Substitutions in a minibinder against a DUF3617 protein

A tryptophan lies among the strands of the target, a DUF3617 family protein from Devosia. Methionine, valine and phenylalanine join it in a largely hydrophobic surface, accompanied by glutamates and bordered by loops. A 92-residue minibinder lays its first helix across this site.

The target sequence is: MKFLPLLAGLLLASPAAAQGTDPHTVLTLRGECQALAAGSEDLIDICAGEIMQVIYTDHRMELAIWTDSPSGRFLVFSGPATEDEAGLAQQIDLVIDGQDGSGNNNVDRAATGQCTLNGNPSEGPVQFTCEATDDAGNGYRFAFLTDGGVPENMLD

The starting binder is: MRPTVDPGEQAQFQYLLRVAGRLDGAAALGKTRAEVKRLAERYKEKEFIVQLGDRIVRATILFEKPLDSDRWRAALFLSDADADDDPRAVPL

Backbone model:
Amino acid sequence: MKFLPLLAGLLLASPAAAQGTDPHTVLTLRGECQALAAGSEDLIDICAGEIMQVIYTDHRMELAIWTDSPSGRFLVFSGPATEDEAGLAQQIDLVIDGQDGSGNNNVDRAATGQCTLNGNPSEGPVQFTCEATDDAGNGYRFAFLTDGGVPENMLD
Amino acid sequence: MRPTVDPGEQAQFQYLLRVAGRLDGAAALGKTRAEVKRLAERYKEKEFIVQLGDRIVRATILFEKPLDSDRWRAALFLSDADADDDPRAVPL
Repeated sequence: MKFLPLLAGLLLASPAAAQGTDPHTVLTLRGECQALAAGSEDLIDICAGEIMQVIYTDHRMELAIWTDSPSGRFLVFSGPATEDEAGLAQQIDLVIDGQDGSGNNNVDRAATGQCTLNGNPSEGPVQFTCEATDDAGNGYRFAFLTDGGVPENMLD
Repeated sequence: MRPTVDPGEQAQFQYLLRVAGRLDGAAALGKTRAEVKRLAERYKEKEFIVQLGDRIVRATILFEKPLDSDRWRAALFLSDADADDDPRAVPL
């Protein structure tokens, strides 16, 4: 009966996760940066006060955090998210460090951590609170209070 | 007449291309500079001035859901930043 475990493993490893998962939410959110840190770097002074929230149909969320760095550096926290009445919780499994804005120097690292949101950004101000550690031992922290303005919806 | 690329704008564009790459099909269409600007104004989408390879281009990304599809797609409209009337298609 060794074929059943092999077949189940192959089905679970299906490339469907690599295929055509659509975004269903793409929002630009503005607000106040309260903390931004990556490894030994405190980035609060260059935090742009603007993020992009992307949620895919498979429930993966990505938070792109923009900076005013001359290089165009940005961070992305990525991972599955679950929603409840209190808000949304992302379990971070990937950090992307876009070390410049070219797209050619991104550093993708496996990570563990969490982002939480205490509401729906479309309904008023929301507090984002994020902490993560990547597979190289770098710590990350982000805290952000949205201004409660109407989010810019990129999909409408 | 050589536009300057803002690194933050470049970063946002590159990230949006990553989002677009997960969609079912994407197209890049060559447009004149005037057409790219008009499309950005018509759809209220940002006109990006970005580097792609060795070129500086004017670009607009439009996300849409066609009536004949159950999936979103992205259309990328590009023009060479230095030429008004030399449209070029660039694949995503």

Every structure and binding outcome here is predicted by computation, and none is measured. Each mutant is built on the best design so far, and its substitutions carry forward only if it improves on that design.

1. Gln12→Trp and Gln14→Leu alter the binder's first helix. Gln12 hydrogen-bonds to target Glu50 and rests against Trp66, while Gln14 bonds to the backbone of target Ser102 and touches Gly103. The pair seems strongly unfavorable to predicted binding. The mutant cannot be placed reliably on the target. Neither new side chain is likely to preserve its predecessor's hydrogen bond, though their effects cannot be separated.

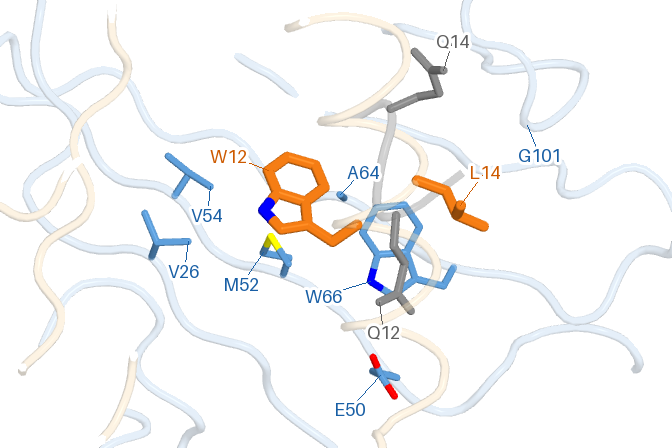
Gln12→Trp and Gln14→Leu overlaid on the earlier pose, with old side chains gray, new ones orange, and target residues including Glu50, Trp66 and Gly101 blue. Only one of the repeated predictions is pictured each time, with dashes for its possible hydrogen bonds; a bond that most other predictions lack is treated as absent in the text.

2. Ala26→Glu, in a loop, and Phe48→Tyr, in the first strand, replace residues with no lasting target contact. This mutant is predicted to associate more readily than the starting design, and both substitutions are kept. Glu26 grazes target Phe3 and Leu11, Tyr48 stays out of contact, and the binder shifts so that its Arg22 meets target Pro23. The benefit may be indirect, and either substitution could be responsible.

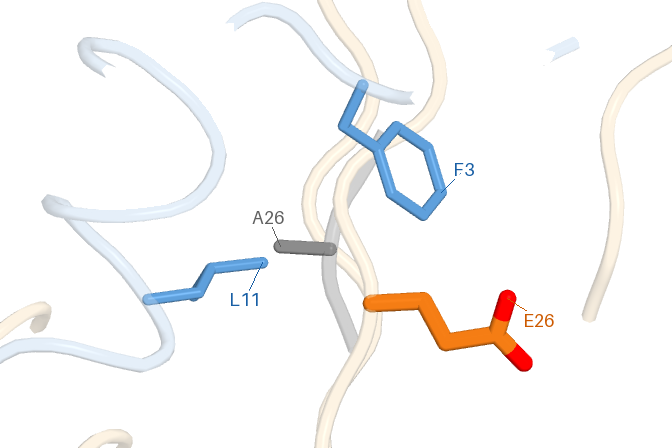
Ala26→Glu with target Phe3 and Leu11.

3. Gly8→Ser and Arg22→Phe both fall in the first helix. Gly8 brushes target Gly72, while Arg22 hydrogen-bonds to target Thr21 and lies against Pro23 and Tyr56. If both are made, the binder is expected to bind worse. Ser8 only skims target Trp66, Thr67 and Gly72, Phe22 holds no stable contact, and in the shifted pose binder Tyr15 leaves target Val76. Losing arginine's hydrogen bonds is a plausible cause.

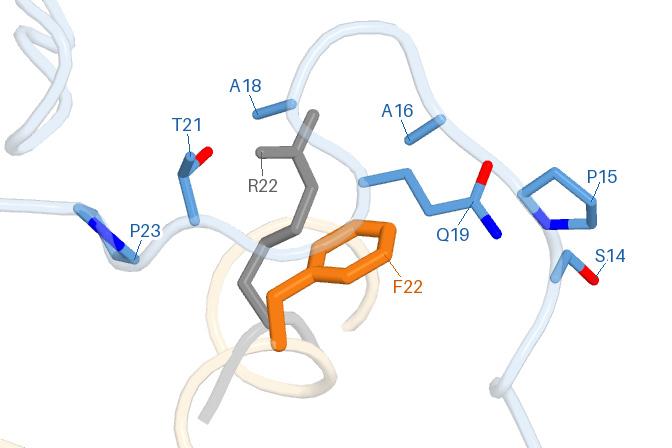
Arg22→Phe with target residues including Gln19, Thr21 and Pro23.

4. Glu26→Leu changes the loop residue that lightly touches target Phe3 and Leu11. Placed in the best design so far, it appears highly unfavorable to modelled binding. No dependable pose emerges. Since the design also docks with alanine here, a large hydrophobic side chain may be the trouble, but such faint contacts do not explain so large an effect.

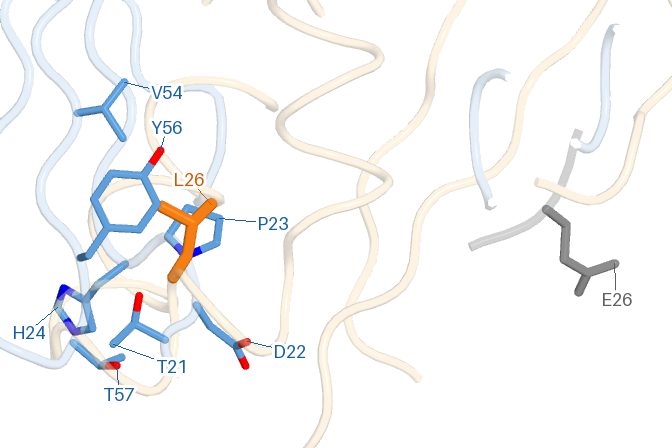
Glu26→Leu overlaid on the earlier pose, with target residues including Asp22, Pro23 and Tyr56.

5. Glu45→Ala shortens a first-strand residue that just reaches target Met154. The mutant is computed to associate about as readily as the best design so far, and is not kept. The pose shifts and Ala45 has no lasting contact, suggesting that the glutamate contributes little.

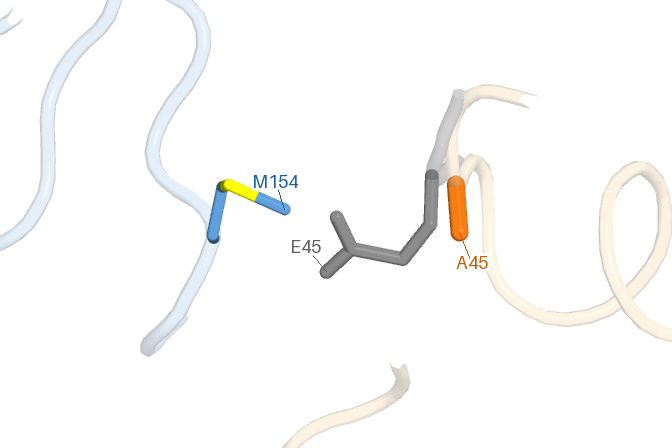
Glu45→Ala with target Met154.

6. Ala11→Ser adds a hydroxyl to a helix residue nestled against target Gly72 and Phe74. With this substitution, the binder is predicted to bind about equally well, so alanine stays. Ser11 still meets Phe74 and hydrogen-bonds to the backbones of target Gly72 and Gly101, while a shift brings binder Gln14 against Gly101. The new bonds may only repay the cost of taking the hydroxyl out of water.

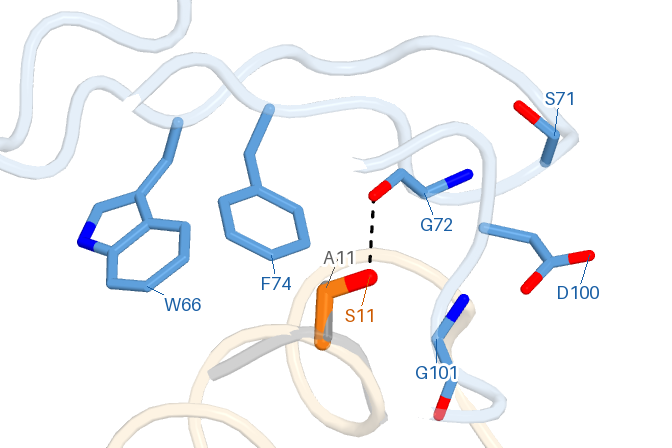
Ala11→Ser with target residues including Gly72, Phe74 and Gly101.

7. Gln10→Arg changes a helix residue resting on target Gly101, and Pro91→Val changes a loop residue with no stable contact. Together they seem unfavorable to predicted binding. Arg10 instead hydrogen-bonds to the backbone of target Asp100, Val91 remains unengaged, and the binder moves, bringing its Leu17 against target Leu10. Glutamine may fit this target loop better, or losing proline may loosen the binder.

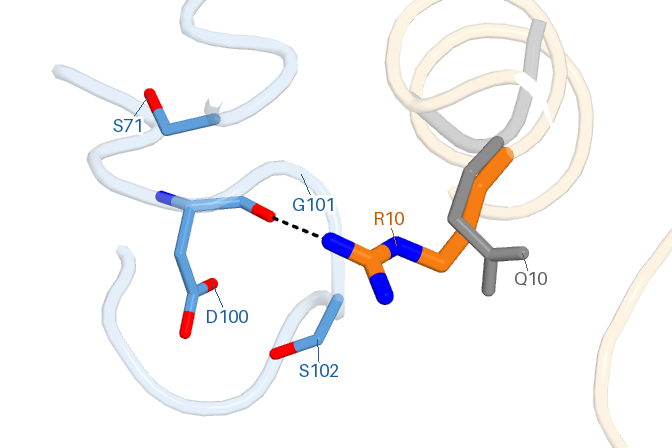
Gln10→Arg with target Ser71, Asp100, Gly101 and Ser102.

8. Pro7→Ala and Gly21→Arg sit at opposite ends of the first helix. Pro7 leans on target Pro70, and Gly21 grazes target Leu11, Ser14 and Pro15. The mutant is modelled as associating more readily, and becomes the best design so far. In the shifted pose Ala7 meets target Ser71 and Arg21 has no lasting contact. Binder Lys46 gains a hydrogen bond to the backbone of target Asn153, while binder Trp72 leaves target Asp156. Both new residues favor helices, so a steadier helix is one possible reason.

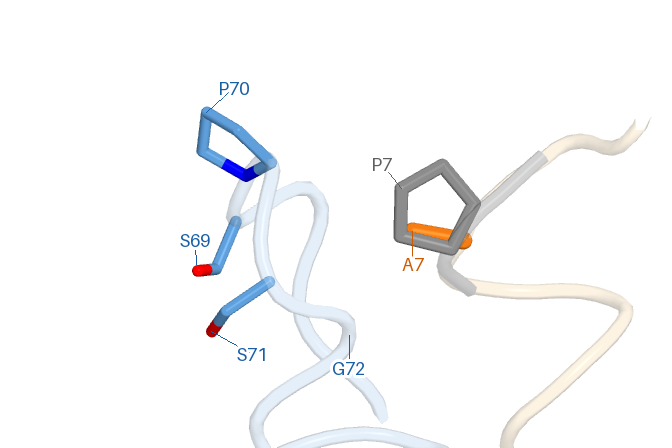
Pro7→Ala with target Ser69, Pro70, Ser71 and Gly72.

9. Arg22→Tyr replaces the helix arginine that bonds to both the backbone and side chain of target Thr21 and lies along Pro23 and Tyr56. If it is made, the binder is expected to bind far worse. The complex has no reliable arrangement. As with phenylalanine, a rigid ring probably cannot reproduce arginine's flexible reach and hydrogen bonding, and this time the substitution acts alone.

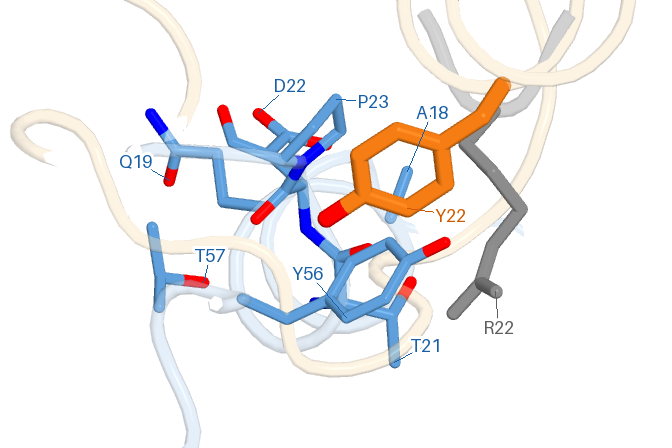
Arg22→Tyr overlaid on the earlier pose, with target residues including Thr21, Pro23 and Tyr56.

10. Leu16→Ile is paired with Lys46→Arg. In the helix, Leu16 now lightly touches target Val26, Met52 and Met154, while Lys46 in the first strand bonds to the backbone of target Asn153. The pair appears unfavorable to computed binding. Ile16 presses against both methionines, and Arg46 trades its backbone bond for a salt bridge to target Glu50, close to target Arg30. Repulsion between the arginines, or isoleucine's poorer fit in a helix, may outweigh the gains.

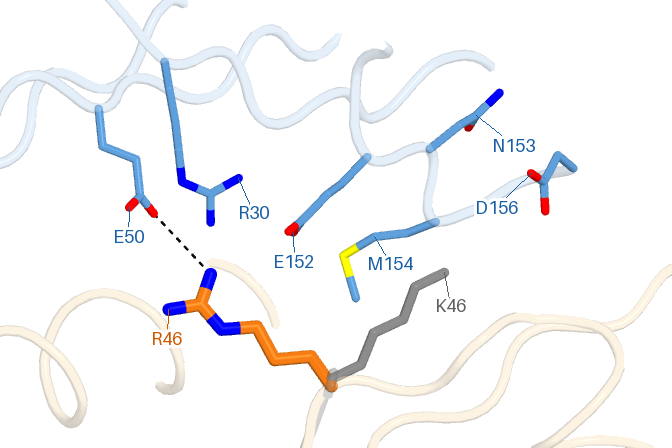
Lys46→Arg with target residues including Arg30, Glu50 and Asn153.

11. Tyr15→Ile comes with Leu23→Phe. From the helix, Tyr15 covers target Met52, Val54, Ala64, Trp66 and Val76 and hydrogen-bonds to Glu62. Leu23, in the following loop, rests on target Asp22 and Pro23. The mutant is predicted to associate much less readily. The pose shifts, and Ile15 gains target Phe74 but loses Val54, Val76 and Glu62. Phe23 adds target Leu155, and binder Gln10 and Gln14 gain bonds to the target backbone as Lys46 loses its own. The gains probably cannot replace tyrosine's broad ring and hydroxyl, though Phe23 may share the blame.

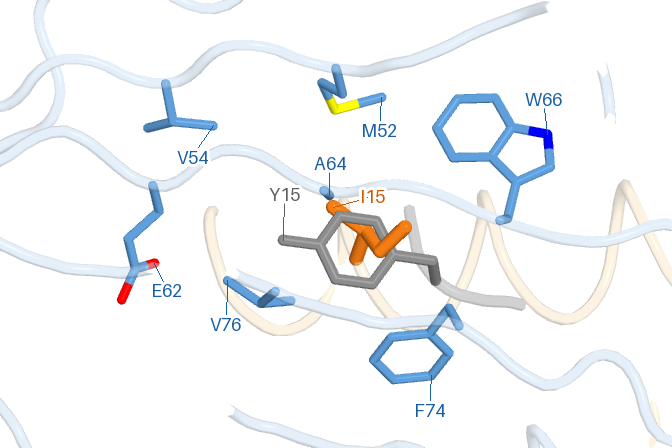
Tyr15→Ile with target residues including Met52, Glu62, Trp66 and Val76.

12. Ala11→Glu changes the helix residue beside target Gly72 and Phe74, and Glu45→Ile changes a strand residue now out of contact. The combination seems very unfavorable to predicted binding, and its placement on the target is uncertain. Position 45 tolerates alanine and position 11 tolerates the small serine, so a long, charged side chain crowded against Phe74 is the likelier problem.

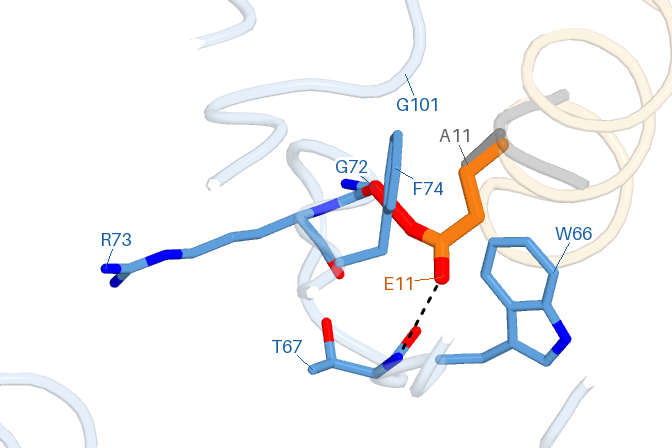
Ala11→Glu with target residues including Trp66, Gly72 and Phe74.

13. Phe63→Met replaces a second-strand ring lying against target Leu155, and Asp70→Tyr replaces a loop residue with no stable contact. This mutant is computed to associate far less readily, and no trustworthy pose results. The ring may support the target's C-terminal loop better than flexible methionine can, but Tyr70 could also disturb the binder's own loop.

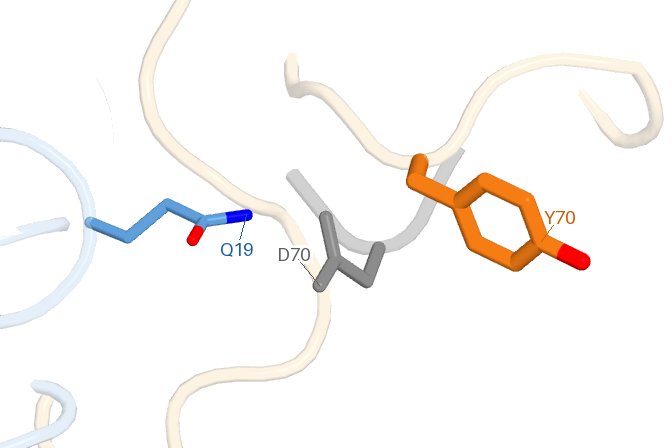
Asp70→Tyr overlaid on the earlier pose, with target Gln19.

14. Tyr15→Glu swaps the helix residue that covers the target's strands, and Arg71→Met swaps a loop residue salt-bridged to target Asp22. If both are made, predicted binding is far worse. The binder finds no convincing placement. Glu15 would put a negative charge on a hydrophobic patch beside target Glu62, a likely cause although this pair does not isolate it.

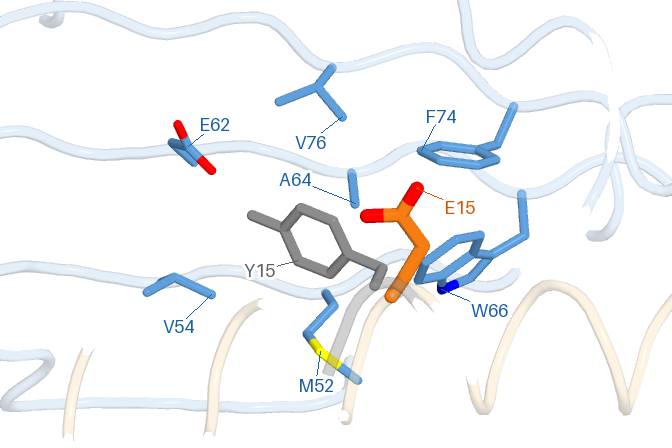
Tyr15→Glu overlaid on the earlier pose, with target residues including Met52, Glu62 and Trp66.

15. Glu64→Tyr changes a second-strand residue with no lasting target contact. It appears strongly favorable to predicted binding and is carried forward. Tyr64 does not engage the target either. However, binder Lys44 takes over from Lys46 in bonding to the backbone of target Asn153, and both lysines settle against target Met154. Tyrosine suits strands and may steady this part of the binder, but its own contacts do not explain the gain.

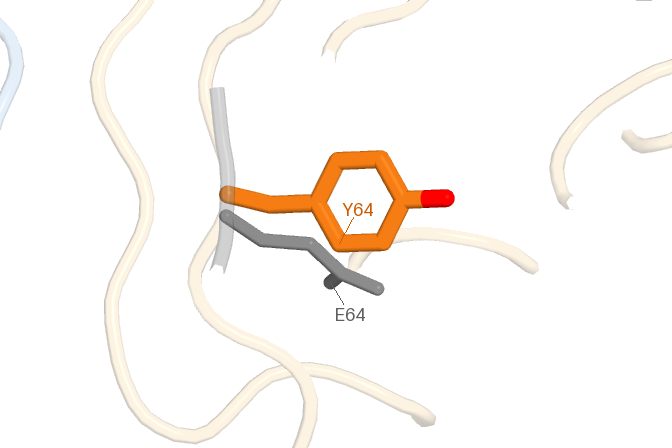
Glu64→Tyr, with no target residue near enough to be drawn.

16. Leu16→Met changes a helix residue now resting on target Met52. The mutant is expected to associate about as readily as the best design so far, so leucine stays. Met16 keeps that contact and reaches target Val26, while binder Lys46 loses target Met154. Either hydrophobic side chain seems to serve.

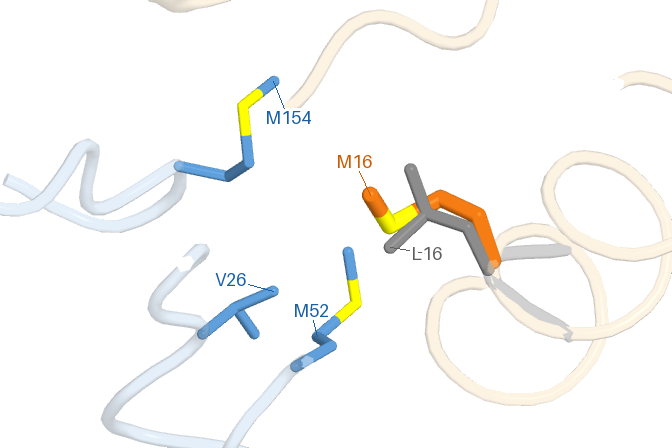
Leu16→Met with target Val26, Met52 and Met154.

17. Gln14→Met and Leu16→Asn replace helix residues that touch target Ser102 and Met52, respectively. With both in place, the binder is predicted to bind far worse. The new residues keep those partners, but binder Lys44 and Lys46 lose their hold on target Asn153 and Met154. Polar asparagine may suit neither the helix nor its methionine neighbor, though Met14 could also contribute.

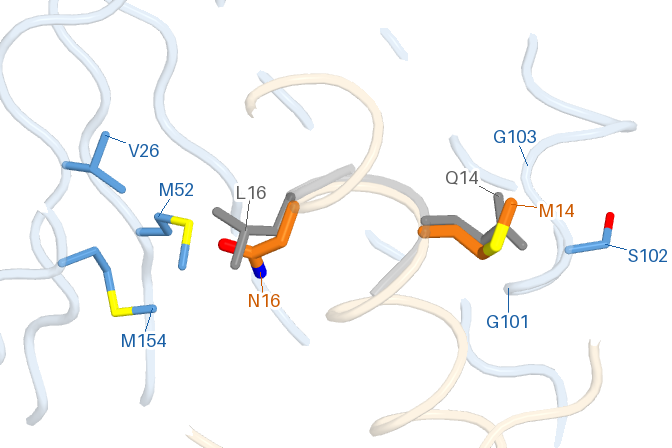
Gln14→Met and Leu16→Asn with target residues including Met52, Ser102 and Met154.

18. Arg71→Glu reverses the charge of the loop residue paired with target Asp22. It seems inconsequential for modelled binding and is not kept. Glu71 makes no lasting contact, binder Arg18 loses a salt bridge to target Glu62, and binder Lys46 gains one to target Glu152. The Asp22 pairing appears dispensable, which points toward Tyr15→Glu as the main problem in mutant 14.

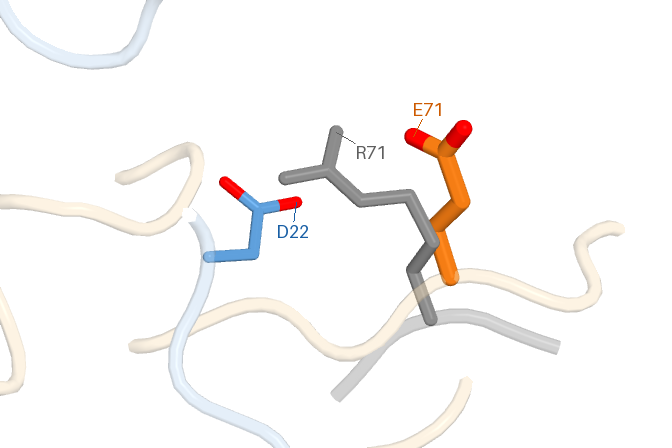
Arg71→Glu with target Asp22.

The best design overall is mutant 15, which carries Pro7→Ala, Gly21→Arg, Ala26→Glu, Phe48→Tyr and Glu64→Tyr. It is predicted to bind far better than the starting design, and its interface is modelled with confidence.

Its sequence is: MRPTVDAGEQAQFQYLLRVARRLDGEAALGKTRAEVKRLAERYKEKEYIVQLGDRIVRATILFYKPLDSDRWRAALFLSDADADDDPRAVPL

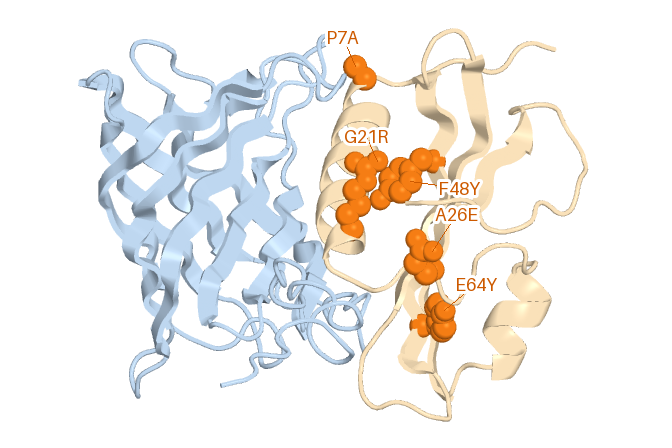
The final complex, with the target pale blue, the binder pale orange, and side chains that differ from the start as orange spheres.

For this target, the predictions favor a helix with tyrosine at position 15, spanning the hydrophobic strands and bonding to target Glu62, and arginine at 22, bonding to target Thr21. They favor a small residue at 11 against target Phe74, and leucine or methionine at 16 against target Met52. The binder's glutamines at 10, 12 and 14, along with Leu23 and Phe63, look worth keeping, although each is changed only in a pair. Binder Lys44, Lys46, Phe63 and Trp72 hold the target's C-terminal loop.

The predictions disfavor aromatic rings at binder position 22 and leucine at 26. Less certainly, they disfavor glutamate at 11 or 15, isoleucine at 15, and asparagine at 16. The predicted gains come from leaving the central contacts intact and changing residues at or beyond the edge of the interface, most clearly with tyrosine at 64.